# Reading mutations in a minibinder against a RusA endonuclease

The target, a RusA family crossover junction endodeoxyribonuclease from Pseudomonadota: MIELTLPYPPSANRLWRSVPGLKSPIKSREYVAWLRAVAAAIPMAARSEIKGRFHAEILADRPDRRARDLDNLIKPILDALKPTPQGKGVIEDDHLSQPITIRWTGDEPVKAACVRVILTEAKQ

The starting design, a 64-residue minibinder: SKAEAREELEELEKEFRIFQEYAAEEAEGIAGASEEEKIELALMVLEKVEYFQKEFARIRAKLA

Backbone model:
Amino acid sequence: MIELTLPYPPSANRLWRSVPGLKSPIKSREYVAWLRAVAAAIPMAARSEIKGRFHAEILADRPDRRARDLDNLIKPILDALKPTPQGKGVIEDDHLSQPITIRWTGDEPVKAACVRVILTEAKQ
Amino acid sequence: SKAEAREELEELEKEFRIFQEYAAEEAEGIAGASEEEKIELALMVLEKVEYFQKEFARIRAKLA
């Protein structure tokens, strides 16, 4: 079992930028900055720890009082835990997750809101 | 077909020129930016260049 505390991600609609004439979007600067902060928050000991299928439990602080779709957090968080050319991930691939659970930690905004991610290898 | 691959290559070359213009404008716009902002732009550009390099290689293999 691994527990990570990650910075709260940017809004889903601010992760990618469309450029006229390009078929694929470009990561926004805010998304790149968040990915760098996530990488800094992952302990070296957690890298390559989860092999195969895993349970993901996500506990998100509310950063403000705005209505927010909780499921929009799942994709960027799991993607940030995958391997990159620069380093090993915590998980091998996000499609290996089963189940995924996500909830708010409470109804009130939290100062310096973060997201806790609890990963457990699936026993076979 | 090779004709389809040549059309793909022409479209990819057009996209790459559009990306180069975008990257140049972004680089000009961050002249007074923090070191972190410059690193973030550099990482975005490098990732996209790697994408284009792989796509060019894939299409050129169809033409060989």

The site on the target comprises a loop running from Arg17 to Lys27, a helix bearing Arg29, Val32, Ala33 and Arg36, and a second loop with Pro85 and Gln86. The binder's helix 1 lies mainly against the first loop, while its helix 2 spans that loop and the target helix.

All structures and binding effects described here are computed predictions, not laboratory measurements. Every mutation is in the binder, and each mutant is made from and compared with the reference, the best design so far.

## 1. Lys38 to Leu

Is the Lys38 to Leu mutant predicted to be a poorer binder than the reference?

Result: No, an equivalent one. Neither side chain at this helix 2 position makes lasting contact with the target, which probably explains why losing the charge matters little. The starting design remains the reference.

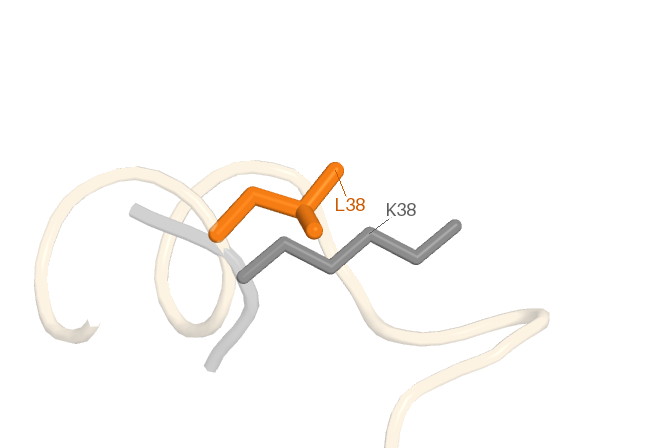
Lys38 to Leu, with the old side chain gray and the new one orange; target residues, blue in these close-ups, are too distant to appear here. Only one of the repeated predictions is pictured each time, with dashes for its possible hydrogen bonds; the description keeps to bonds found in a majority of the models.

## 2. Glu15 to Leu

In the model, does Glu15 to Leu tighten or loosen the complex?

Result: It loosens the modelled complex. Glu15, on helix 1, rests against the target's Leu22 and Lys23 and hydrogen bonds to the Lys23 backbone. Leucine's side chain cannot form that bond, and the mutant has no reliable placement. The position seems to need a polar group, and Glu15 stays.

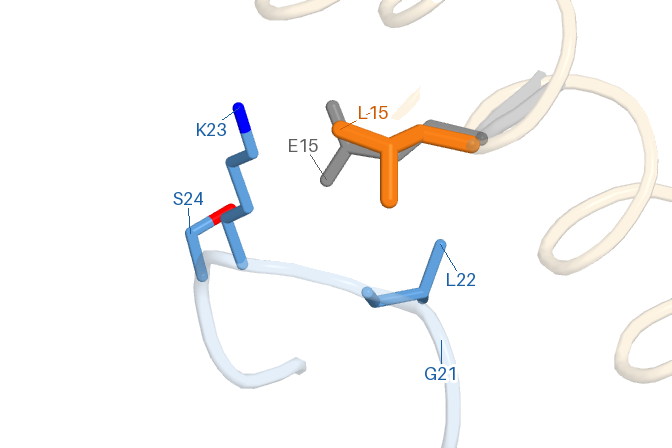
Glu15 to Leu, overlaid on the reference pose, beside target residues Gly21 to Ser24.

## 3. Glu26 to Ala, Glu37 to Asp, Met44 to Leu

Taking Glu26 to Ala, Glu37 to Asp and Met44 to Leu together, is the prediction a gain, a loss or a wash?

Result: A loss. In the reference, Glu26 and Glu37 form salt bridges with the target's Arg17 and Arg29 respectively, and Met44 leans on its Ile26. Removing one acid and shortening another could weaken both bridges, but the mutant's pose is uncertain and no single mutation can be blamed. None is kept.

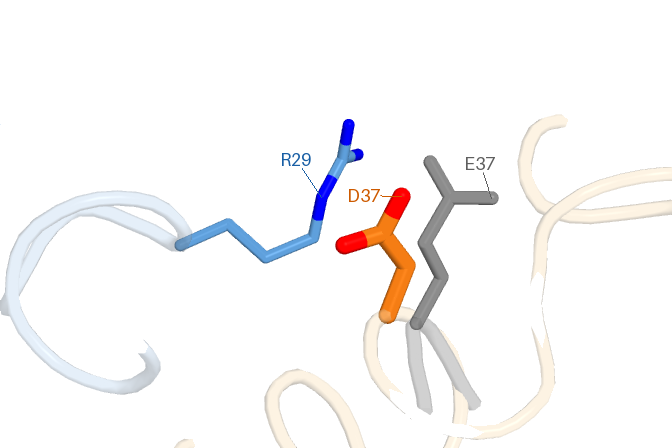
Glu37 to Asp, overlaid on the reference pose, beside the target's Arg29.

## 4. Glu47 to Gly

Would the Glu47 to Gly mutant be expected to bind more weakly than the reference, or more strongly?

Result: Probably neither. Glycine gives up the packing and salt bridge that Glu47, on helix 2, has with the target's Lys27. Meanwhile the binder's Met44 picks up contacts with the target's Ser28, Arg29 and Val32. Either these compensate or the bridge contributes little. The reference stands.

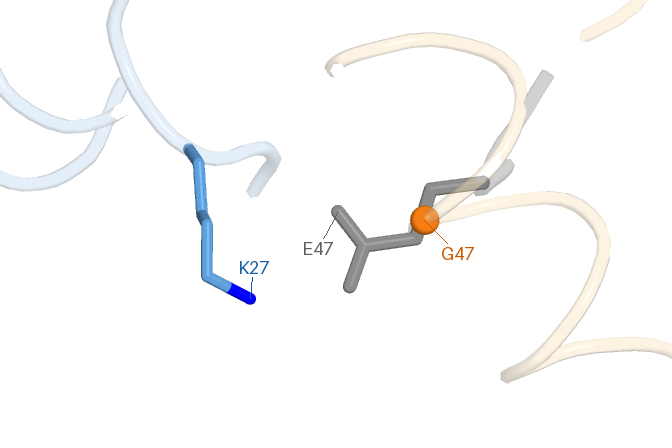
Glu47 to Gly beside the target's Lys27.

## 5. Glu37 to Trp, Phe52 to Ile

What is the predicted net effect on binding of Glu37 to Trp with Phe52 to Ile?

Result: A net loss. Both lie on helix 2, where Glu37 pairs with the target's Arg29 and Phe52 only grazes its Leu22. Tryptophan puts a bulky, neutral ring in place of an acid, while isoleucine might disturb the binder's own packing. With no dependable pose, the cause stays open, and both are dropped.

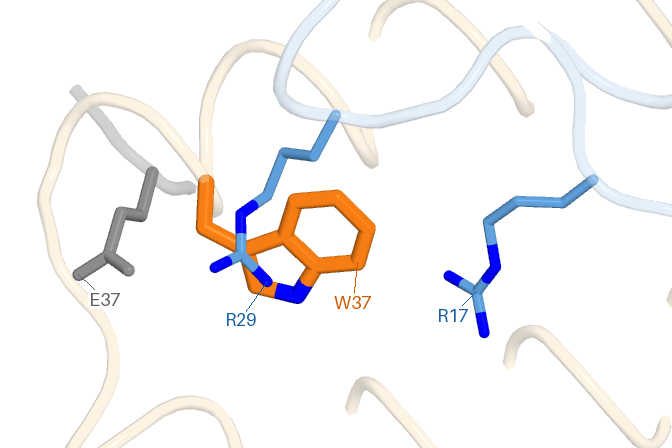
Glu37 to Trp, overlaid on the reference pose, with the target's Arg17 and Arg29.

## 6. Glu15 to Gln, Ile18 to Thr, Glu40 to Asp

Is the mutant with Glu15 to Gln, Ile18 to Thr and Glu40 to Asp predicted to be a stronger binder?

Result: No, it is expected to bind about as well. Gln15 keeps the hydrogen bond to the target's Lys23 backbone and adds one to that of Gly21, suggesting that polarity matters here more than charge. Thr18 covers the target's Gly21 and Leu22 as isoleucine does. Asp40 trades packing on the target's Arg29 for a salt bridge with its Arg36, while the binder's Glu37 loses its bridge to Arg29. Nothing is carried forward.

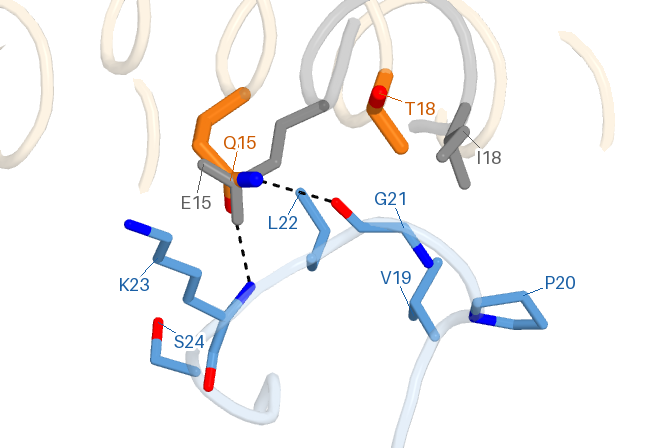
Glu15 to Gln and Ile18 to Thr along target residues Val19 to Ser24.

## 7. Glu40 to Asn, Leu46 to Arg

Do Glu40 to Asn and Leu46 to Arg make a poorer binder in the prediction?

Result: No, a better one. On helix 2, Asn40 keeps glutamate's contacts with the target's Val32 and Ala33, lets go of Arg29 and hydrogen bonds to Arg36. Arg46 just reaches the target's Gln86, where leucine has no steady contact. The salt bridge to the target's Arg29 passes from the binder's Glu37 to its Glu26. Credit cannot be divided between the mutations, and the pair becomes the reference.

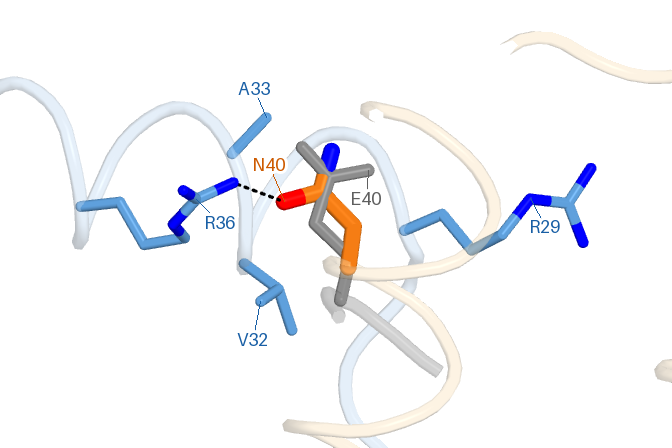
Glu40 to Asn with the target's Arg29, Val32, Ala33 and Arg36.

## 8. Ile18 to Arg, Glu36 to Gln, Leu43 to Ala

Do Ile18 to Arg, Glu36 to Gln and Leu43 to Ala tighten or loosen the modelled complex?

Result: They loosen it. In the reference, Ile18 sits on the target's Gly21 and Leu22, Glu36 forms a salt bridge with its Arg36, and Leu43 covers its Val32 and Arg36. The mutant puts a charge on a nonpolar patch, neutralizes the acid and shrinks a packing side chain. Any of these could explain its uncertain placement, and all are discarded.

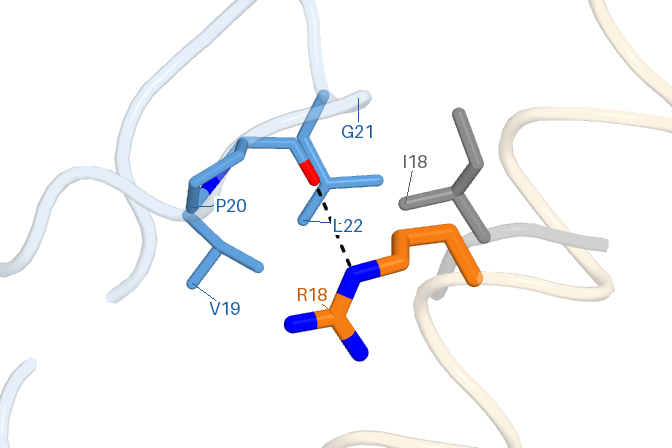
Ile18 to Arg beside target residues Val19 to Leu22.

## 9. Phe19 to Tyr, Glu26 to Ala, Glu36 to Gln

For Phe19 to Tyr, Glu26 to Ala and Glu36 to Gln, does the model give a gain, a loss or a wash?

Result: A large loss. Phe19, on helix 1, nestles against the target's Leu22 and Ile26, where an added hydroxyl may fit badly. The other mutations remove the acids paired with the target's Arg29 and Arg36. No trustworthy pose emerges to separate these explanations, and the reference is unchanged.

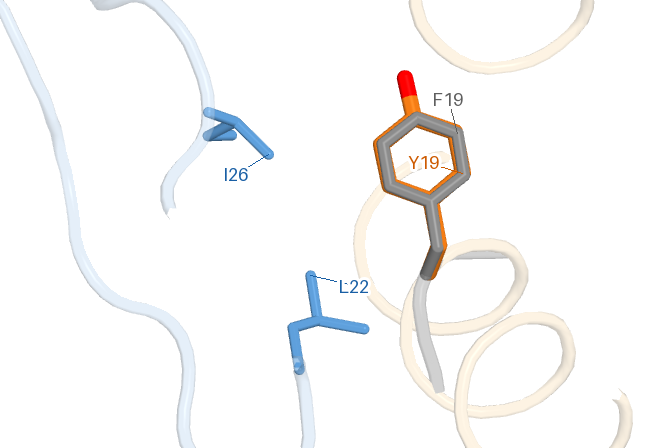
Phe19 to Tyr, overlaid on the reference pose, with the target's Leu22 and Ile26.

## 10. Glu36 to Arg, Asn40 to Asp, Lys48 to Leu

Should Glu36 to Arg, Asn40 to Asp and Lys48 to Leu weaken or strengthen predicted binding?

Result: Weaken it greatly, most likely. The binder's Glu36 and Asn40 both engage the target's Arg36, which an arginine would tend to repel. Lys48 touches the target's Ile26 and hydrogen bonds to its Ser24, a bond leucine's side chain cannot make. The pose is too uncertain to confirm either idea, and the mutant is set aside.

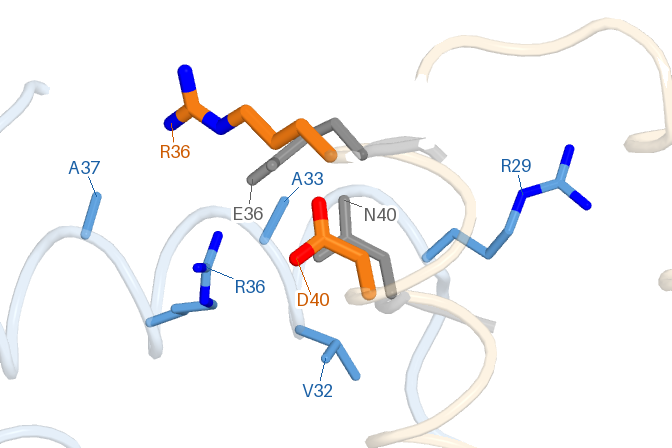
Asn40 to Asp and Glu36 to Arg near the target's Arg29, Val32, Ala33, Arg36 and Ala37.

## 11. Phe19 to Arg, Asn40 to Asp, Lys48 to Gln

What net effect on binding is computed for Phe19 to Arg, Asn40 to Asp and Lys48 to Gln?

Result: A large net loss, without a reliable pose. Arginine brings charge to where Phe19 meets the target's greasy Leu22 and Ile26, a plausible cause. Gln48 may not reproduce lysine's hold on the target's Ser24. Asp40 replaces the amide bonded to the target's Arg36, but it is tolerated in mutant 6, so it need not be responsible. None is retained.

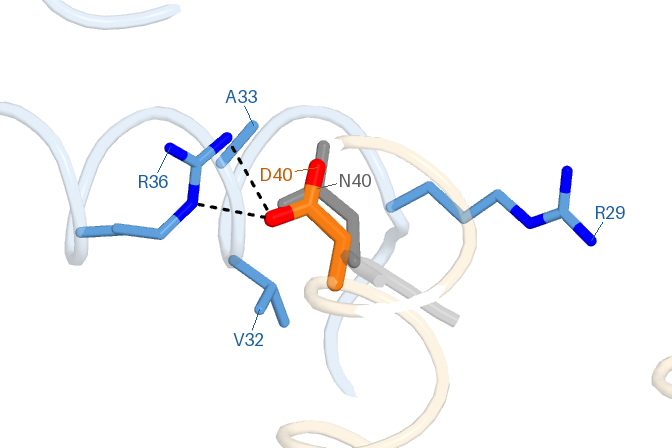
Asn40 to Asp with the target's Arg29, Val32, Ala33 and Arg36.

## 12. Leu43 to Phe, Glu47 to Asp, Lys48 to His

Do Leu43 to Phe, Glu47 to Asp and Lys48 to His give a stronger binder in the model?

Result: Yes, stronger. Phe43 offers a broader surface than leucine to the target's Val32 and Arg36, which may help. Asp47 keeps the salt bridge with the target's Lys27 and also packs against it. His48 stays on the target's Ile26, although the hydrogen bond to Ser24 is absent here. Elsewhere, the binder's Ile39 meets the target's Arg36, and Glu15 swaps its backbone bond for a salt bridge with the target's Lys23. The gain belongs to the trio, which becomes the reference.

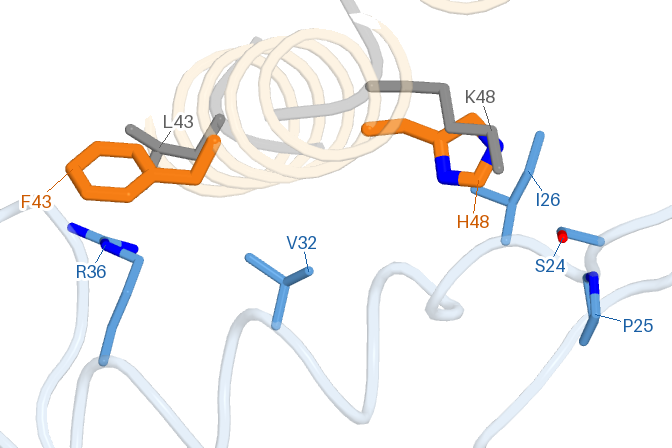
Lys48 to His and Leu43 to Phe with the target's Ser24, Pro25, Ile26, Val32 and Arg36.

## 13. Glu36 to Phe, Arg46 to Leu

Is the mutant with Glu36 to Phe and Arg46 to Leu expected to be a poorer binder?

Result: Yes, poorer. The binder's Glu36 bridges to the target's Arg36 and Arg46 lies against its Gln86, whereas neither hydrophobic replacement holds a contact. Salt bridges to the target's Lys23 and Arg17 also vanish. Polar partners appear to suit these spots better, and the reference stands.

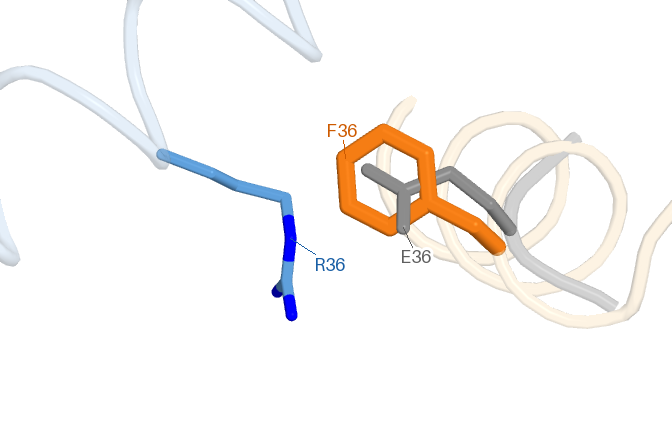
Glu36 to Phe beside the target's Arg36.

## 14. Phe19 to Leu, Glu50 to Gln

In the prediction, do Phe19 to Leu and Glu50 to Gln tighten or loosen the complex?

Result: They loosen it. The smaller Leu19 only brushes the target's Leu22 and Ile26, which phenylalanine covers. Glu50, on helix 2, packs against the target's Pro85 and hydrogen bonds to Gln86, while Gln50 scarcely reaches either. Both weakened contacts may contribute, and neither mutation is kept.

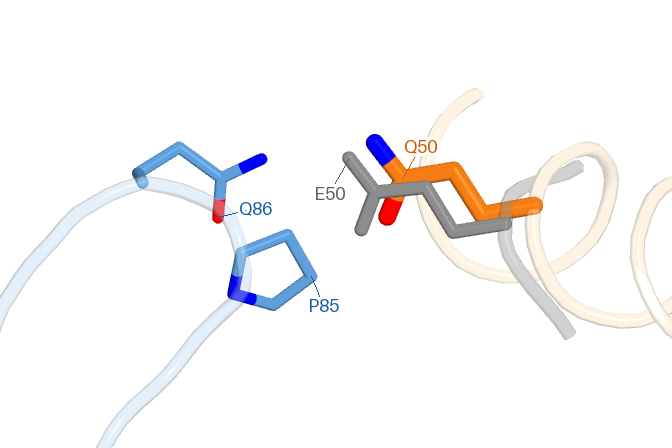
Glu50 to Gln beside the target's Pro85 and Gln86.

## 15. Met44 to Ala

Is Met44 to Ala a predicted gain, loss or wash?

Result: A gain. Methionine, on helix 2, presses on the target's Ile26 and Val32, while alanine makes only light contact with these and Lys27. The binder's Asn40 now packs against the target's Arg29 and Val32, although its Tyr22 loses a hydrogen bond to the target's Arg17. Removing bulk may let helix 2 settle more comfortably. This mutant becomes the reference.

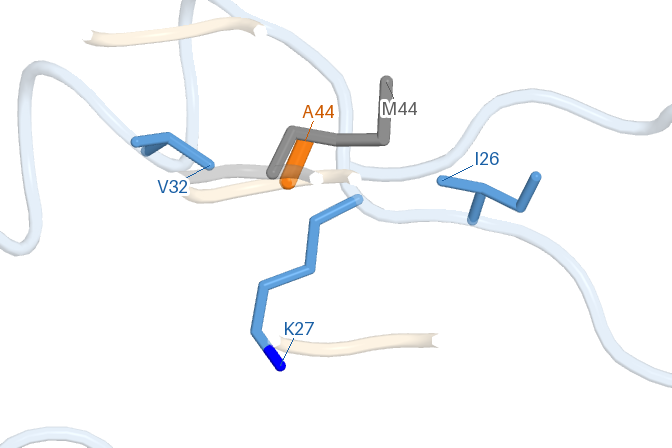
Met44 to Ala with the target's Ile26, Lys27 and Val32.

## 16. Tyr51 to His

Would Tyr51 to His be expected to weaken binding or strengthen it?

Result: Probably neither. Both rings rest on the target's Ser24 from helix 2, and histidine adds a hydrogen bond to it. That bond brings no evident benefit, perhaps because it merely replaces one to water. Tyr51 stays.

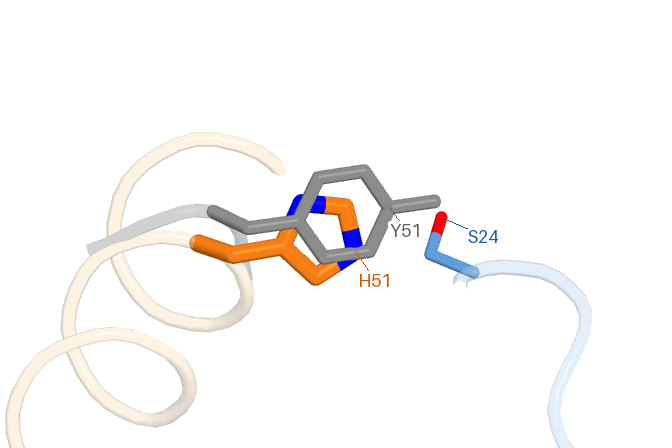
Tyr51 to His beside the target's Ser24.

## What the target wants

The best design overall is mutant 15: SKAEAREELEELEKEFRIFQEYAAEEAEGIAGASEEEKINLAFAVRDHVEYFQKEFARIRAKLA

It carries Glu40 to Asn, Leu43 to Phe, Met44 to Ala, Leu46 to Arg, Glu47 to Asp and Lys48 to His. It is predicted to bind far better than the starting design, with a confidently modelled interface.

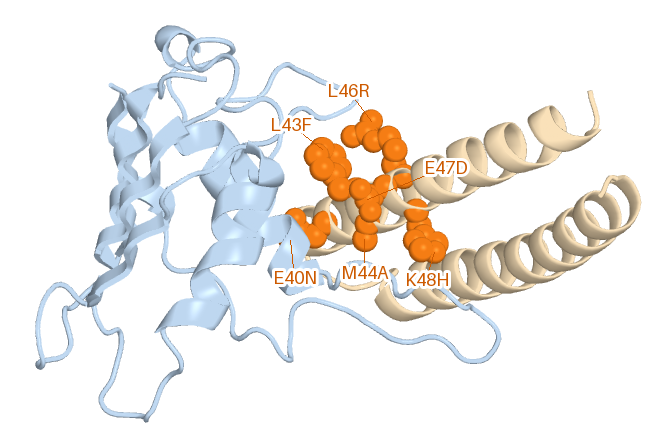
The final complex, with the target pale blue, the binder pale orange and side chains that differ from the start as orange spheres.

On helix 1, the predictions favor Ile18, Phe19 and Tyr22 covering the target's nonpolar Val19, Gly21, Leu22 and Ile26. They also favor a polar residue at binder position 15 facing the target's Lys23, and an acid at position 26 near its arginines.

On helix 2, the favored arrangement surrounds the target's Arg36 with an acid at position 36, a short amide at 40 and an aromatic ring at 43, followed by a small side chain at 44. Further along, Asp47 pairs with the target's Lys27, His48 and Tyr51 meet its Ser24, and Glu50 bonds to its Gln86. Positions 38, 47 and 51 each tolerate a substitution.

The predictions argue against leucine at binder position 15 and against restoring methionine at 44. Every mutant replacing Phe19, Glu26 or Glu36 also fares worse, though always alongside other mutations, so keeping those residues is a reasonable but less certain rule.